Mutating a nanobody against a Megamonas DUF4258 protein

The target is a DUF4258 domain-containing protein from Megamonas: MYNPFFKANFYQTRTIAQDIKEDPKYRLEINNCIERFISKDWGDLTTDDIKSNNEAIIYNDRILASYKTSKGKIYIIADATDKNYYETVTVLFANEY

The starting binder is a nanobody, numbered sequentially along its chain: EVQLVESGGGLVQPGGSLRLSCAASGFNFGAYAMSWVRQAPGKGLEWVATIYVAEGRTDYVDSVKGRFTISRDNAKKSLYLQMNSLRAEDTAVYYCARLGLLTGDIDYRGQGTLVTVSS

Here is the predicted structure of the unmutated complex.
């Protein structure tokens, strides 16, 4: 079926980009989180926040997923759009947001 | 439709306290950083406080540190501002504001609630 992220551009903050460049093991951790995100596994959220994301995806509102990694908690955020598909997804450390 | 509705304003004497509330609807509240901003009569908009998505992460303008506390309840989709030790210079219309990602720009704000601090 149609995946709402199929046209999205994936970005990383400078700190994430630096860490994955310098640490191939960490790059694999981040790639795994991205694969989970694309599969609508929002990670380490409360039941209420999971429910809110599942509702938000229907209207292409902002989605925020959270994952624990070896270098700290990260967020993956699909920004809200007026299209019927997401345009921008950003990977960042949680302390950056 | 995004809606932000502020309440809890009123007339209070210097040194008093008020608690502002903001009811949010029409968006994924827990995914957004939120702010209180204020506008004193005849003045520009002033940032007051921000609460981020990351647990426990808040920021305040220096003039309100120690007196104001921003908080949120994601289950109730609500933002709060506890204002203590109020001063005449805190007189303003207070707005609940939703912030854009990474830029910090306001993309939506409510109609505001008036706080008047006067003897």
């Amino acid at each position: 079926m149609y995946n709402p992220f199929f046209k999205a551009n994936f970005y990383q903050t400078r700190t994430i980009a630096q860490d994955i460049k310098e640490d191939p093991k960490y790059r694999l951790e981040i790639n795994n989180c991205i694969e989970r995100f694309i599969s609508k596994d929002w990670g380490d959220l409360t039941t209420d926040d999971i429910k809110s994301n599942n509702e938000a995806i229907i209207y292409n509102d902002r989605i925020l997923a959270s994952y624990k990694t070896s270098k700290g908690k990260i967020y993956i955020i699909a920004d809200a759009t007026d299209k019927n598909y997401y345009e921008t997804v950003t990977v960042l450390f949680a302390n950056e947001y | 439709e995004v809606q932000l509705v502020e309440s809890g304003g009123g007339l209070v004497q210097p040194g008093g306290s008020l608690r502002l509330s903001c009811a949010a609807s029409g968006f994924n509240f827990g995914a957004y950083a939120m702010s209180w901003v204020r506008q004193a009569p005849g003045k520009g908009l002033e940032w007051v406080a921000t609460i981020y998505v990351a647990e426990g992460r808040t920021d305040y303008v220096d003039s309100v540190k120690g007196r104001f506390t921003i908080s949120r309840d994601n289950a109730k989709k609500s933002l709060y501002l506890q204002m203590n030790s109020l001063r005449a210079e805190d007189t303003a219309v207070y707005y609940c504001a939703r912030l854009g990602l990474l830029t910090g720009d306001i993309d939506y704000r409510g109609q505001g609630t008036l706080v008047t601090v006067s003897s």

All structures and binding outcomes here are computational predictions, and none has been measured.

1. Does N28I/R57K favour or disfavour binding? It is predicted to disfavour it, so the starting design remains the incumbent. Binder N28, in CDR1, hydrogen bonds to target N53 and the backbone of target R62, while R57 in CDR2 only grazes the target's C-terminus. An isoleucine side chain cannot form such bonds, but the mutant cannot be placed reliably, so its contacts are unknown.

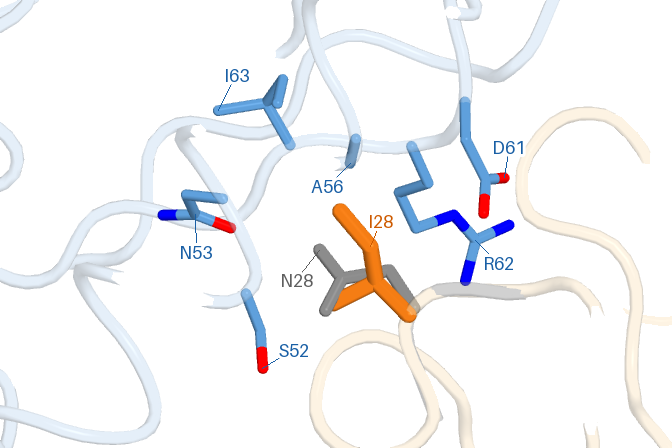
N28I laid onto the earlier design's pose near target N53, D61 and R62, with the old side chain gray, the new one orange and target residues blue. Throughout, dashed lines are the polar contacts of just the one model drawn; a bond that most other predictions lack is treated as absent in the text.

2. Does L101P compromise binding? No, it strengthens predicted binding and is carried forward. The CDR3 leucine rests against target R62, I77 and Y97, whereas proline makes no lasting contact. Its neighbours step in: the backbone of binder G100 bonds to target R62, and binder L102 meets target T90 and Y97. Proline restricts the backbone, so it may help by shaping the loop.

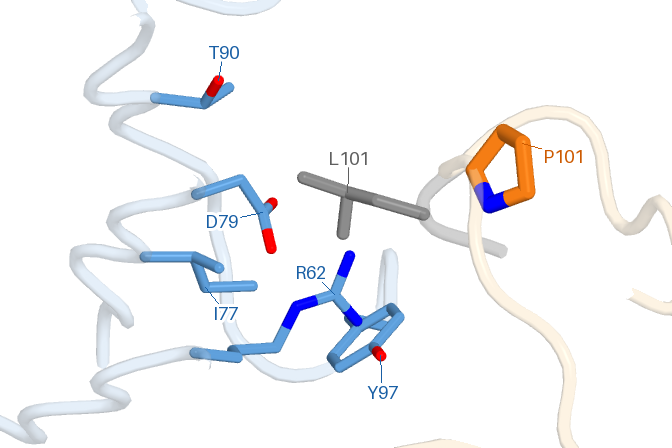
L101P with target R62, I77, T90 and Y97.

3. Is the V53P mutant a better binder than the incumbent? Yes, it is modelled to bind better, and it takes over. This CDR2 proline keeps valine's nonpolar contact with target L64 and Y97, and its backbone hydrogen bonds to target Y75. Binder E55 gains a salt bridge to target K73, and framework N74 a hydrogen bond to target D49. These gains seem to outweigh the backbone bonds lost at binder A33, A54 and G100.

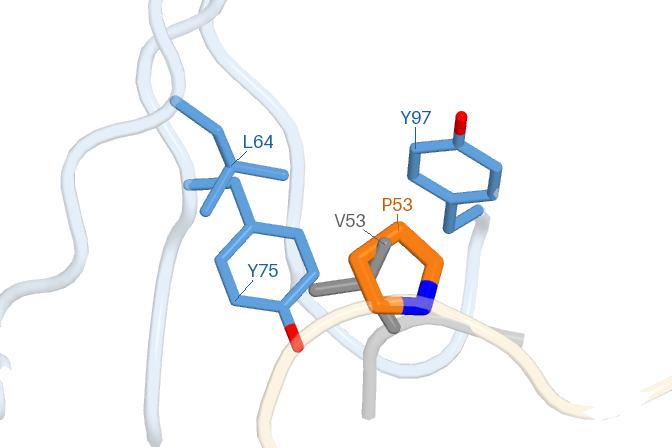
V53P with target L64, Y75 and Y97.

4. Do the F27I/N28Y mutant and the incumbent bind about equally? No, the mutant is predicted to bind far worse. Binder position 27 has little contact with the target in either form. Tyrosine at 28 still lies against target S52 and A56 but loses the hydrogen bonds to N53, D61 and R62. That is the likelier cause, although the mutations arrive together.

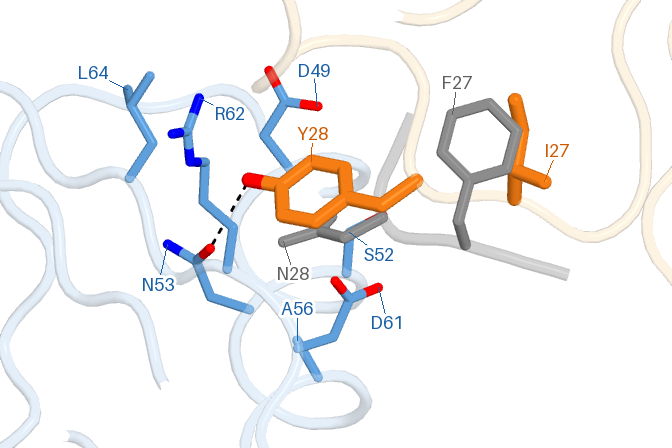
F27I/N28Y with target S52, N53, A56, D61 and R62.

5. Does Y52F/P53D improve binding? No, computed binding is much worse. Binder Y52 and P53 both lean on target Y97, but phenylalanine hardly reaches it, and aspartate leaves both Y97 and L64 while bonding to target Y75. Putting a charge beside this nonpolar patch may add to the cost of the lost contacts.

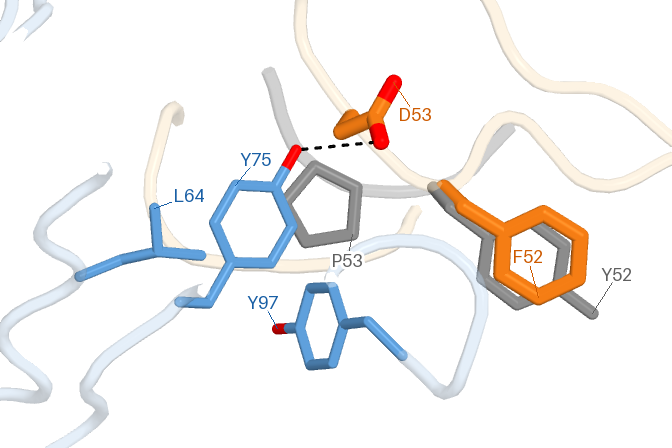
Y52F/P53D with target L64, Y75 and Y97.

6. Does Y52R cost us anything? No, predicted binding holds, though without a gain the incumbent stays. Arginine preserves tyrosine's contact with target Y97 and adds a hydrogen bond to its backbone, while binder E55 loses its close fit against target K73. Arginine's long side chain appears to be an adequate substitute for the ring.

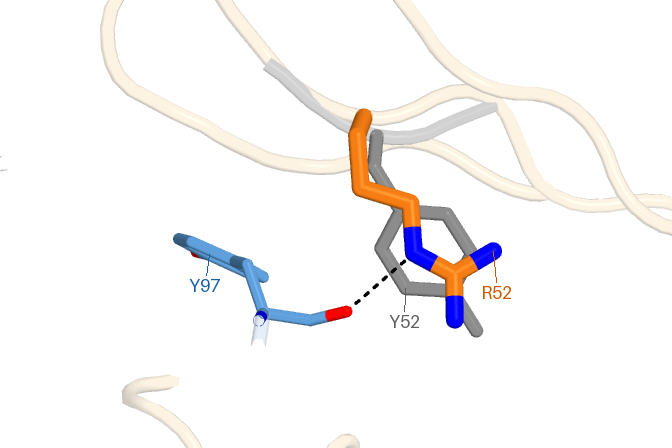
Y52R with target Y97.

7. Does R57F favour or disfavour binding? It does neither in the prediction and is not kept. Binder R57 now bonds to the backbone of target Y97, a link phenylalanine gives up. The binder also loses Y32's bond to target D61 and some contact through A54 and E55, but gains backbone bonds through A33, A54 and L99. The changes may simply cancel.

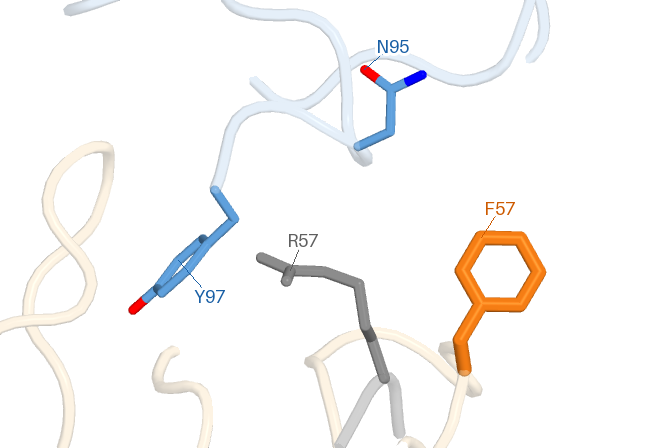
R57F with target N95 and Y97.

8. Does A54P/T103G compromise binding? No, modelled binding is stronger, and both mutations join the incumbent. In CDR2, alanine touches only target Y75, while proline also reaches target L45 and L64. Position 103 in CDR3 has no stable contact before or after, though binder G100 regains its backbone bond to target R62. Better hydrophobic coverage is a plausible reason, but glycine may also help CDR3 settle, and neither mutation is tested alone.

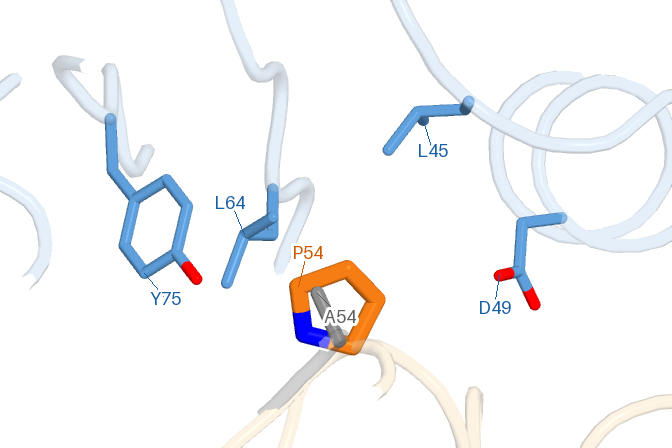
A54P with target L45, L64 and Y75.

9. Is the N28Y mutant a better binder than the incumbent? No, it is expected to bind far worse. Tyrosine sits against target S52, N53 and A56 and keeps the backbone bond to target D61, but asparagine's side-chain bonds to N53 and R62 vanish. Binder P53, N74 and A75 lose contacts too. With the mutation isolated, it seems a bulky ring cannot replace a small, well-placed amide.

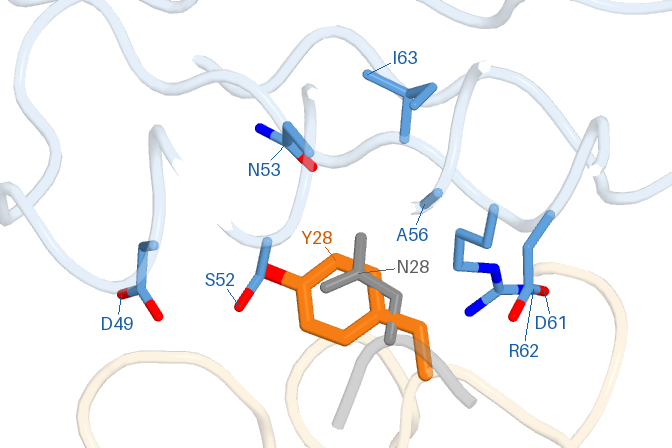
N28Y with target S52, N53, A56, D61 and R62.

10. Do the G30S mutant and the incumbent bind about equally? Yes, they are computed to be about level, so glycine stays. Serine in CDR1 turns a glancing contact with target D49 into a closer one, while framework N74 stops resting against that same aspartate. This looks like an even exchange.

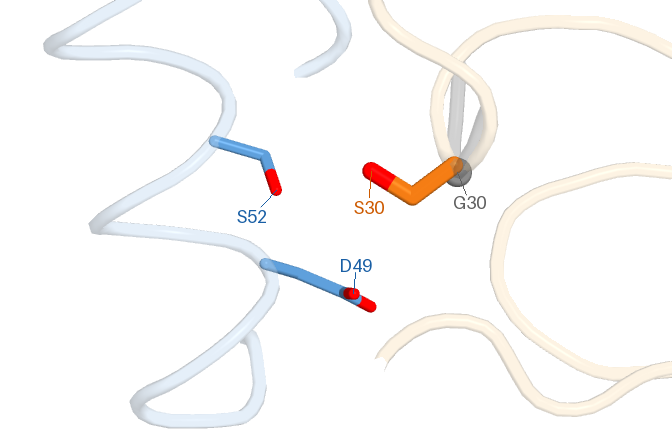
G30S with target D49 and S52.

11. Does F27L/G100S improve binding? No, it makes predicted binding worse. Binder position 27 only brushes target D61 either way. Serine at 100 loses glycine's backbone bond to target R62, and binder L102 comes away from target Y97, although binder N28 gains contact with target D61. CDR3 may need a shape that glycine adopts more easily, but F27L cannot be ruled out.

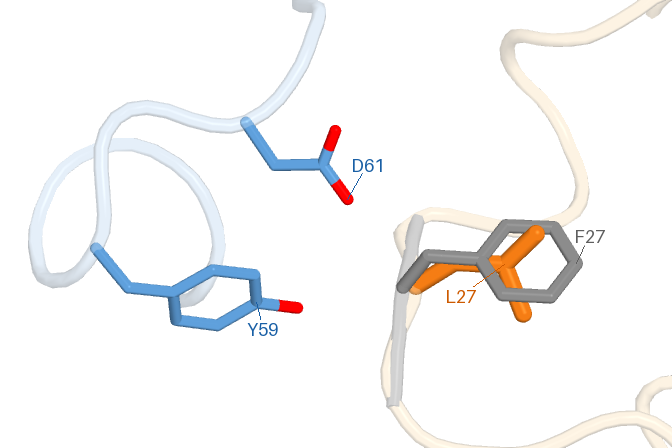
F27L with target Y59 and D61.

12. Does P101L cost us anything? Yes, modelled binding weakens, and proline stays. The restored leucine touches target I77 and Y97, where proline merely skims target R62, yet binder G100 loses its bond to R62. Together with mutant 2, this suggests that loop shape matters more here than direct contact.

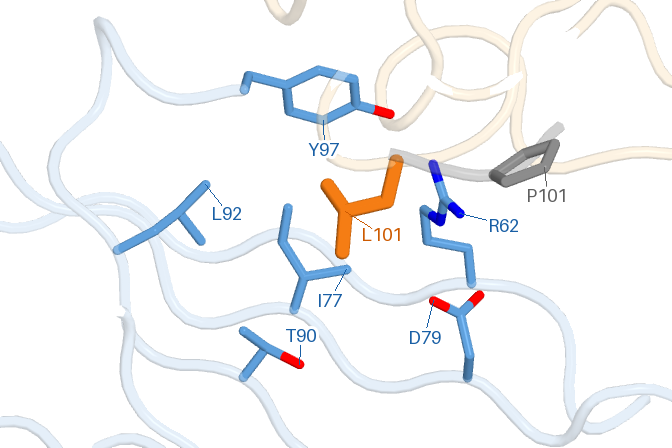
P101L with target R62, I77 and Y97.

13. Does P53W favour or disfavour binding? It is predicted to disfavour it strongly. Tryptophan retains target L64 and the backbone bond to Y75, reaches target L45 and hydrogen bonds to target D49. However, it gives up target Y97, and binder P54 loses its hold on L64. The large ring probably crowds a surface that the adjacent prolines share well.

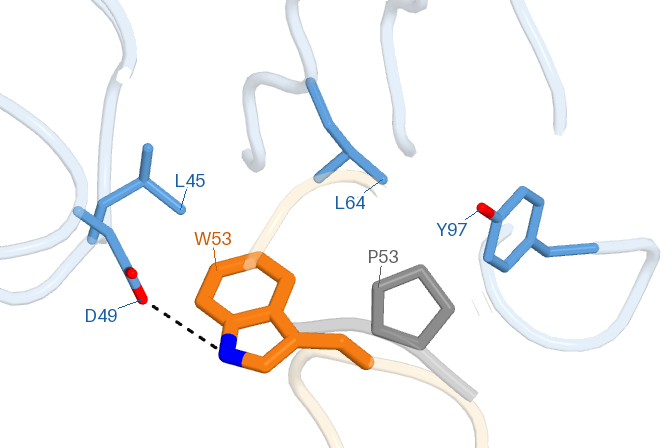
P53W with target L45, D49, L64 and Y97.

14. Does Y32N/P54M compromise binding? Yes, computed binding suffers. Y32 in CDR1 bonds to target D61 and lies along target R62, while the shorter asparagine scarcely reaches R62. Methionine at 54 keeps target L45 and L64 but swaps Y75 for D49. Binder N74 and G100 also lose contacts as R57 gains a bond to the backbone of target A94. Either mutation could be responsible.

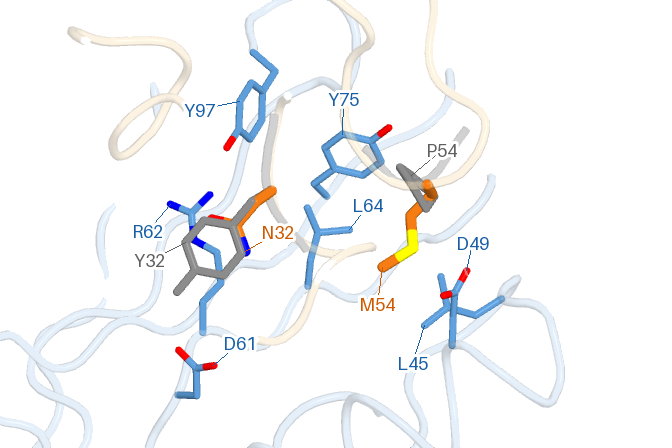
Y32N/P54M with target L45, D49, D61, R62, L64 and Y75.

15. Is the N28M mutant a better binder than the incumbent? No, its predicted binding is much weaker. Methionine touches target S52, A56 and D61 and keeps the backbone bond to D61, but loses the bonds to target N53 and R62. Framework N74 and A75 also let go of target D49 and D48. A flexible side chain suffers as tyrosine does, which points to the missing amide.

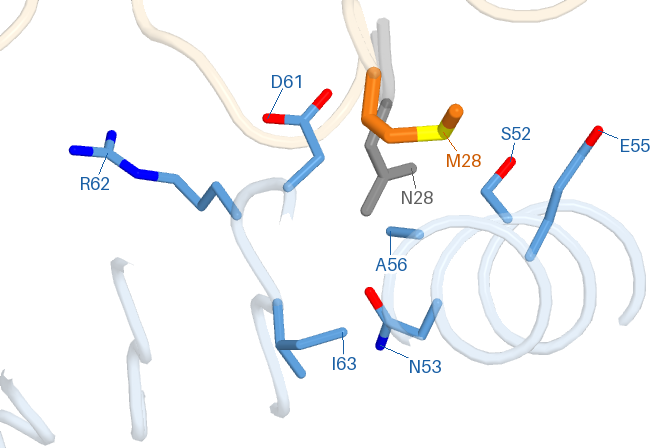
N28M with target S52, N53, A56, D61 and R62.

16. Do the A33S mutant and the incumbent bind about equally? No, the mutant is modelled to bind worse. The methyl group of A33 in CDR1 sits against target Y97, and serine nearly loses that contact, with no change seen elsewhere. A polar hydroxyl probably suits this spot less well than a plain methyl.

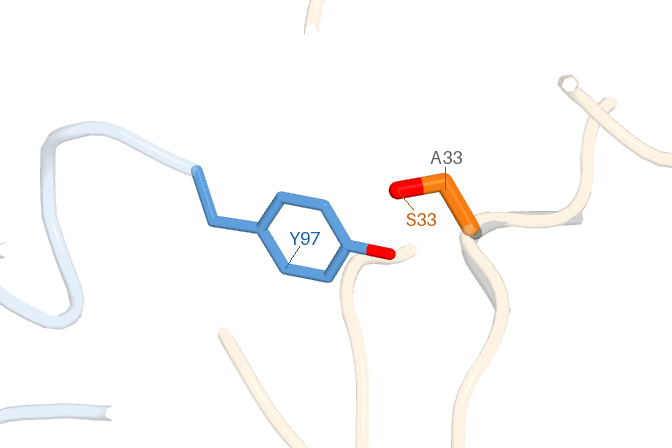
A33S with target Y97.

17. Does P53S/L102F improve binding? No, expected binding falls sharply. Serine at 53 has only faint contact with target L64, Y75 and Y97, all of which proline engages. Phenylalanine at 102 keeps target T90 but trades I77 and Y97 for L92, and binder N74 and G100 lose contacts. Both loops loosen their hold on nonpolar surface, so this mutant alone cannot tell us which matters more.

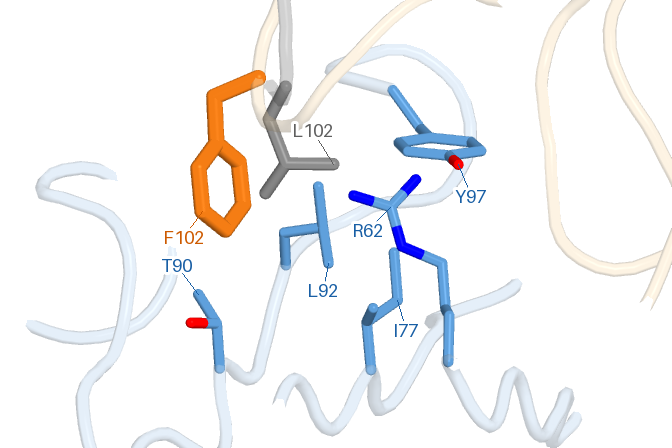
L102F with target I77, T90, L92 and Y97.

18. Does F27L/N28L cost us anything? Yes, a great deal of predicted binding is lost. Binder position 27 again has little or no contact. Leucine at 28 meets target A56, D61 and R62 but makes none of the old hydrogen bonds, and binder P53, N74 and A75 lose contacts. Leucine is close to asparagine in shape, so polarity seems to matter, though F27L may contribute.

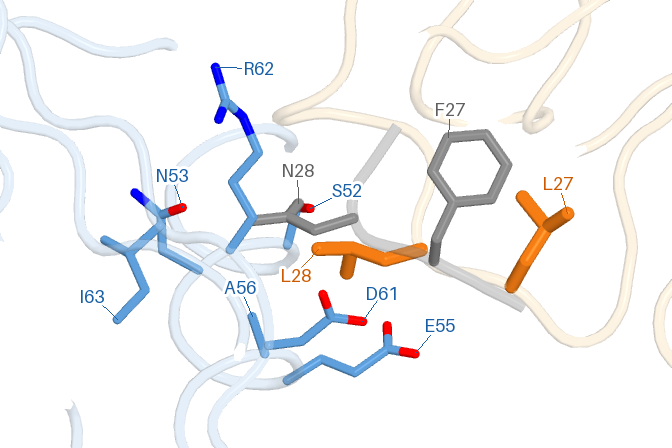
F27L/N28L with target N53, A56, D61 and R62.

19. Does L102F alone favour or disfavour binding? It is computed to do neither, so leucine stays. Phenylalanine keeps target I77 and T90 and exchanges Y97 for L92. Binder G100 loses its bond to target R62, so that bond is apparently not essential. This also makes P53S the likelier cause of the drop in mutant 17.

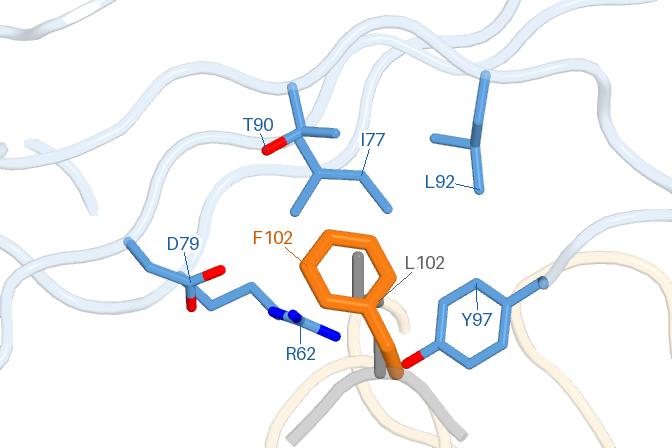
L102F with target R62, I77, T90, L92 and Y97.

The best design overall carries V53P/A54P/L101P/T103G, has a confidently modelled interface and is predicted to bind far better than the start: EVQLVESGGGLVQPGGSLRLSCAASGFNFGAYAMSWVRQAPGKGLEWVATIYPPEGRTDYVDSVKGRFTISRDNAKKSLYLQMNSLRAEDTAVYYCARLGPLGGDIDYRGQGTLVTVSS

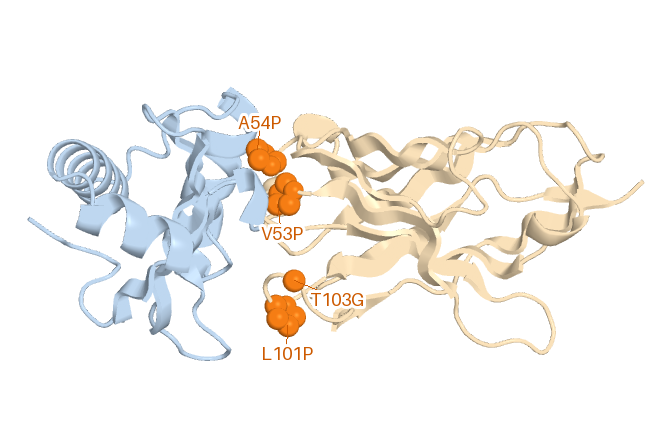
The whole final complex, with the target pale blue, the binder pale orange and the side chains that differ from the start as orange spheres.

So what does this target want from a binder? In CDR1, the predictions favour asparagine at 28, whose amide bonds to target N53 and the backbone of target R62. Every mutant with an aliphatic, sulfur-containing or aromatic replacement there fares worse. They also favour a small nonpolar alanine at 33 against target Y97 and, less certainly, tyrosine at 32 to span target D61 and R62.

In CDR2, they favour compact nonpolar residues against target L45, L64, Y75 and Y97. Proline is the best residue tried at 53, and proline at 54 helps in the company of T103G. Avoid tryptophan at 53, and probably aspartate and serine. Binder position 52 accepts tyrosine or arginine beside target Y97, and positions 30 and 57 tolerate the mutations tried. Framework N74 and A75 extend the interface to target D49 and D48.

In CDR3, the predictions favour proline over leucine at 101, probably with glycine at 100, and a hydrophobic leucine or phenylalanine at 102 against target I77 and T90. Across the interface, they favour side chains that fit alongside their neighbours over larger ones that simply touch more of the target.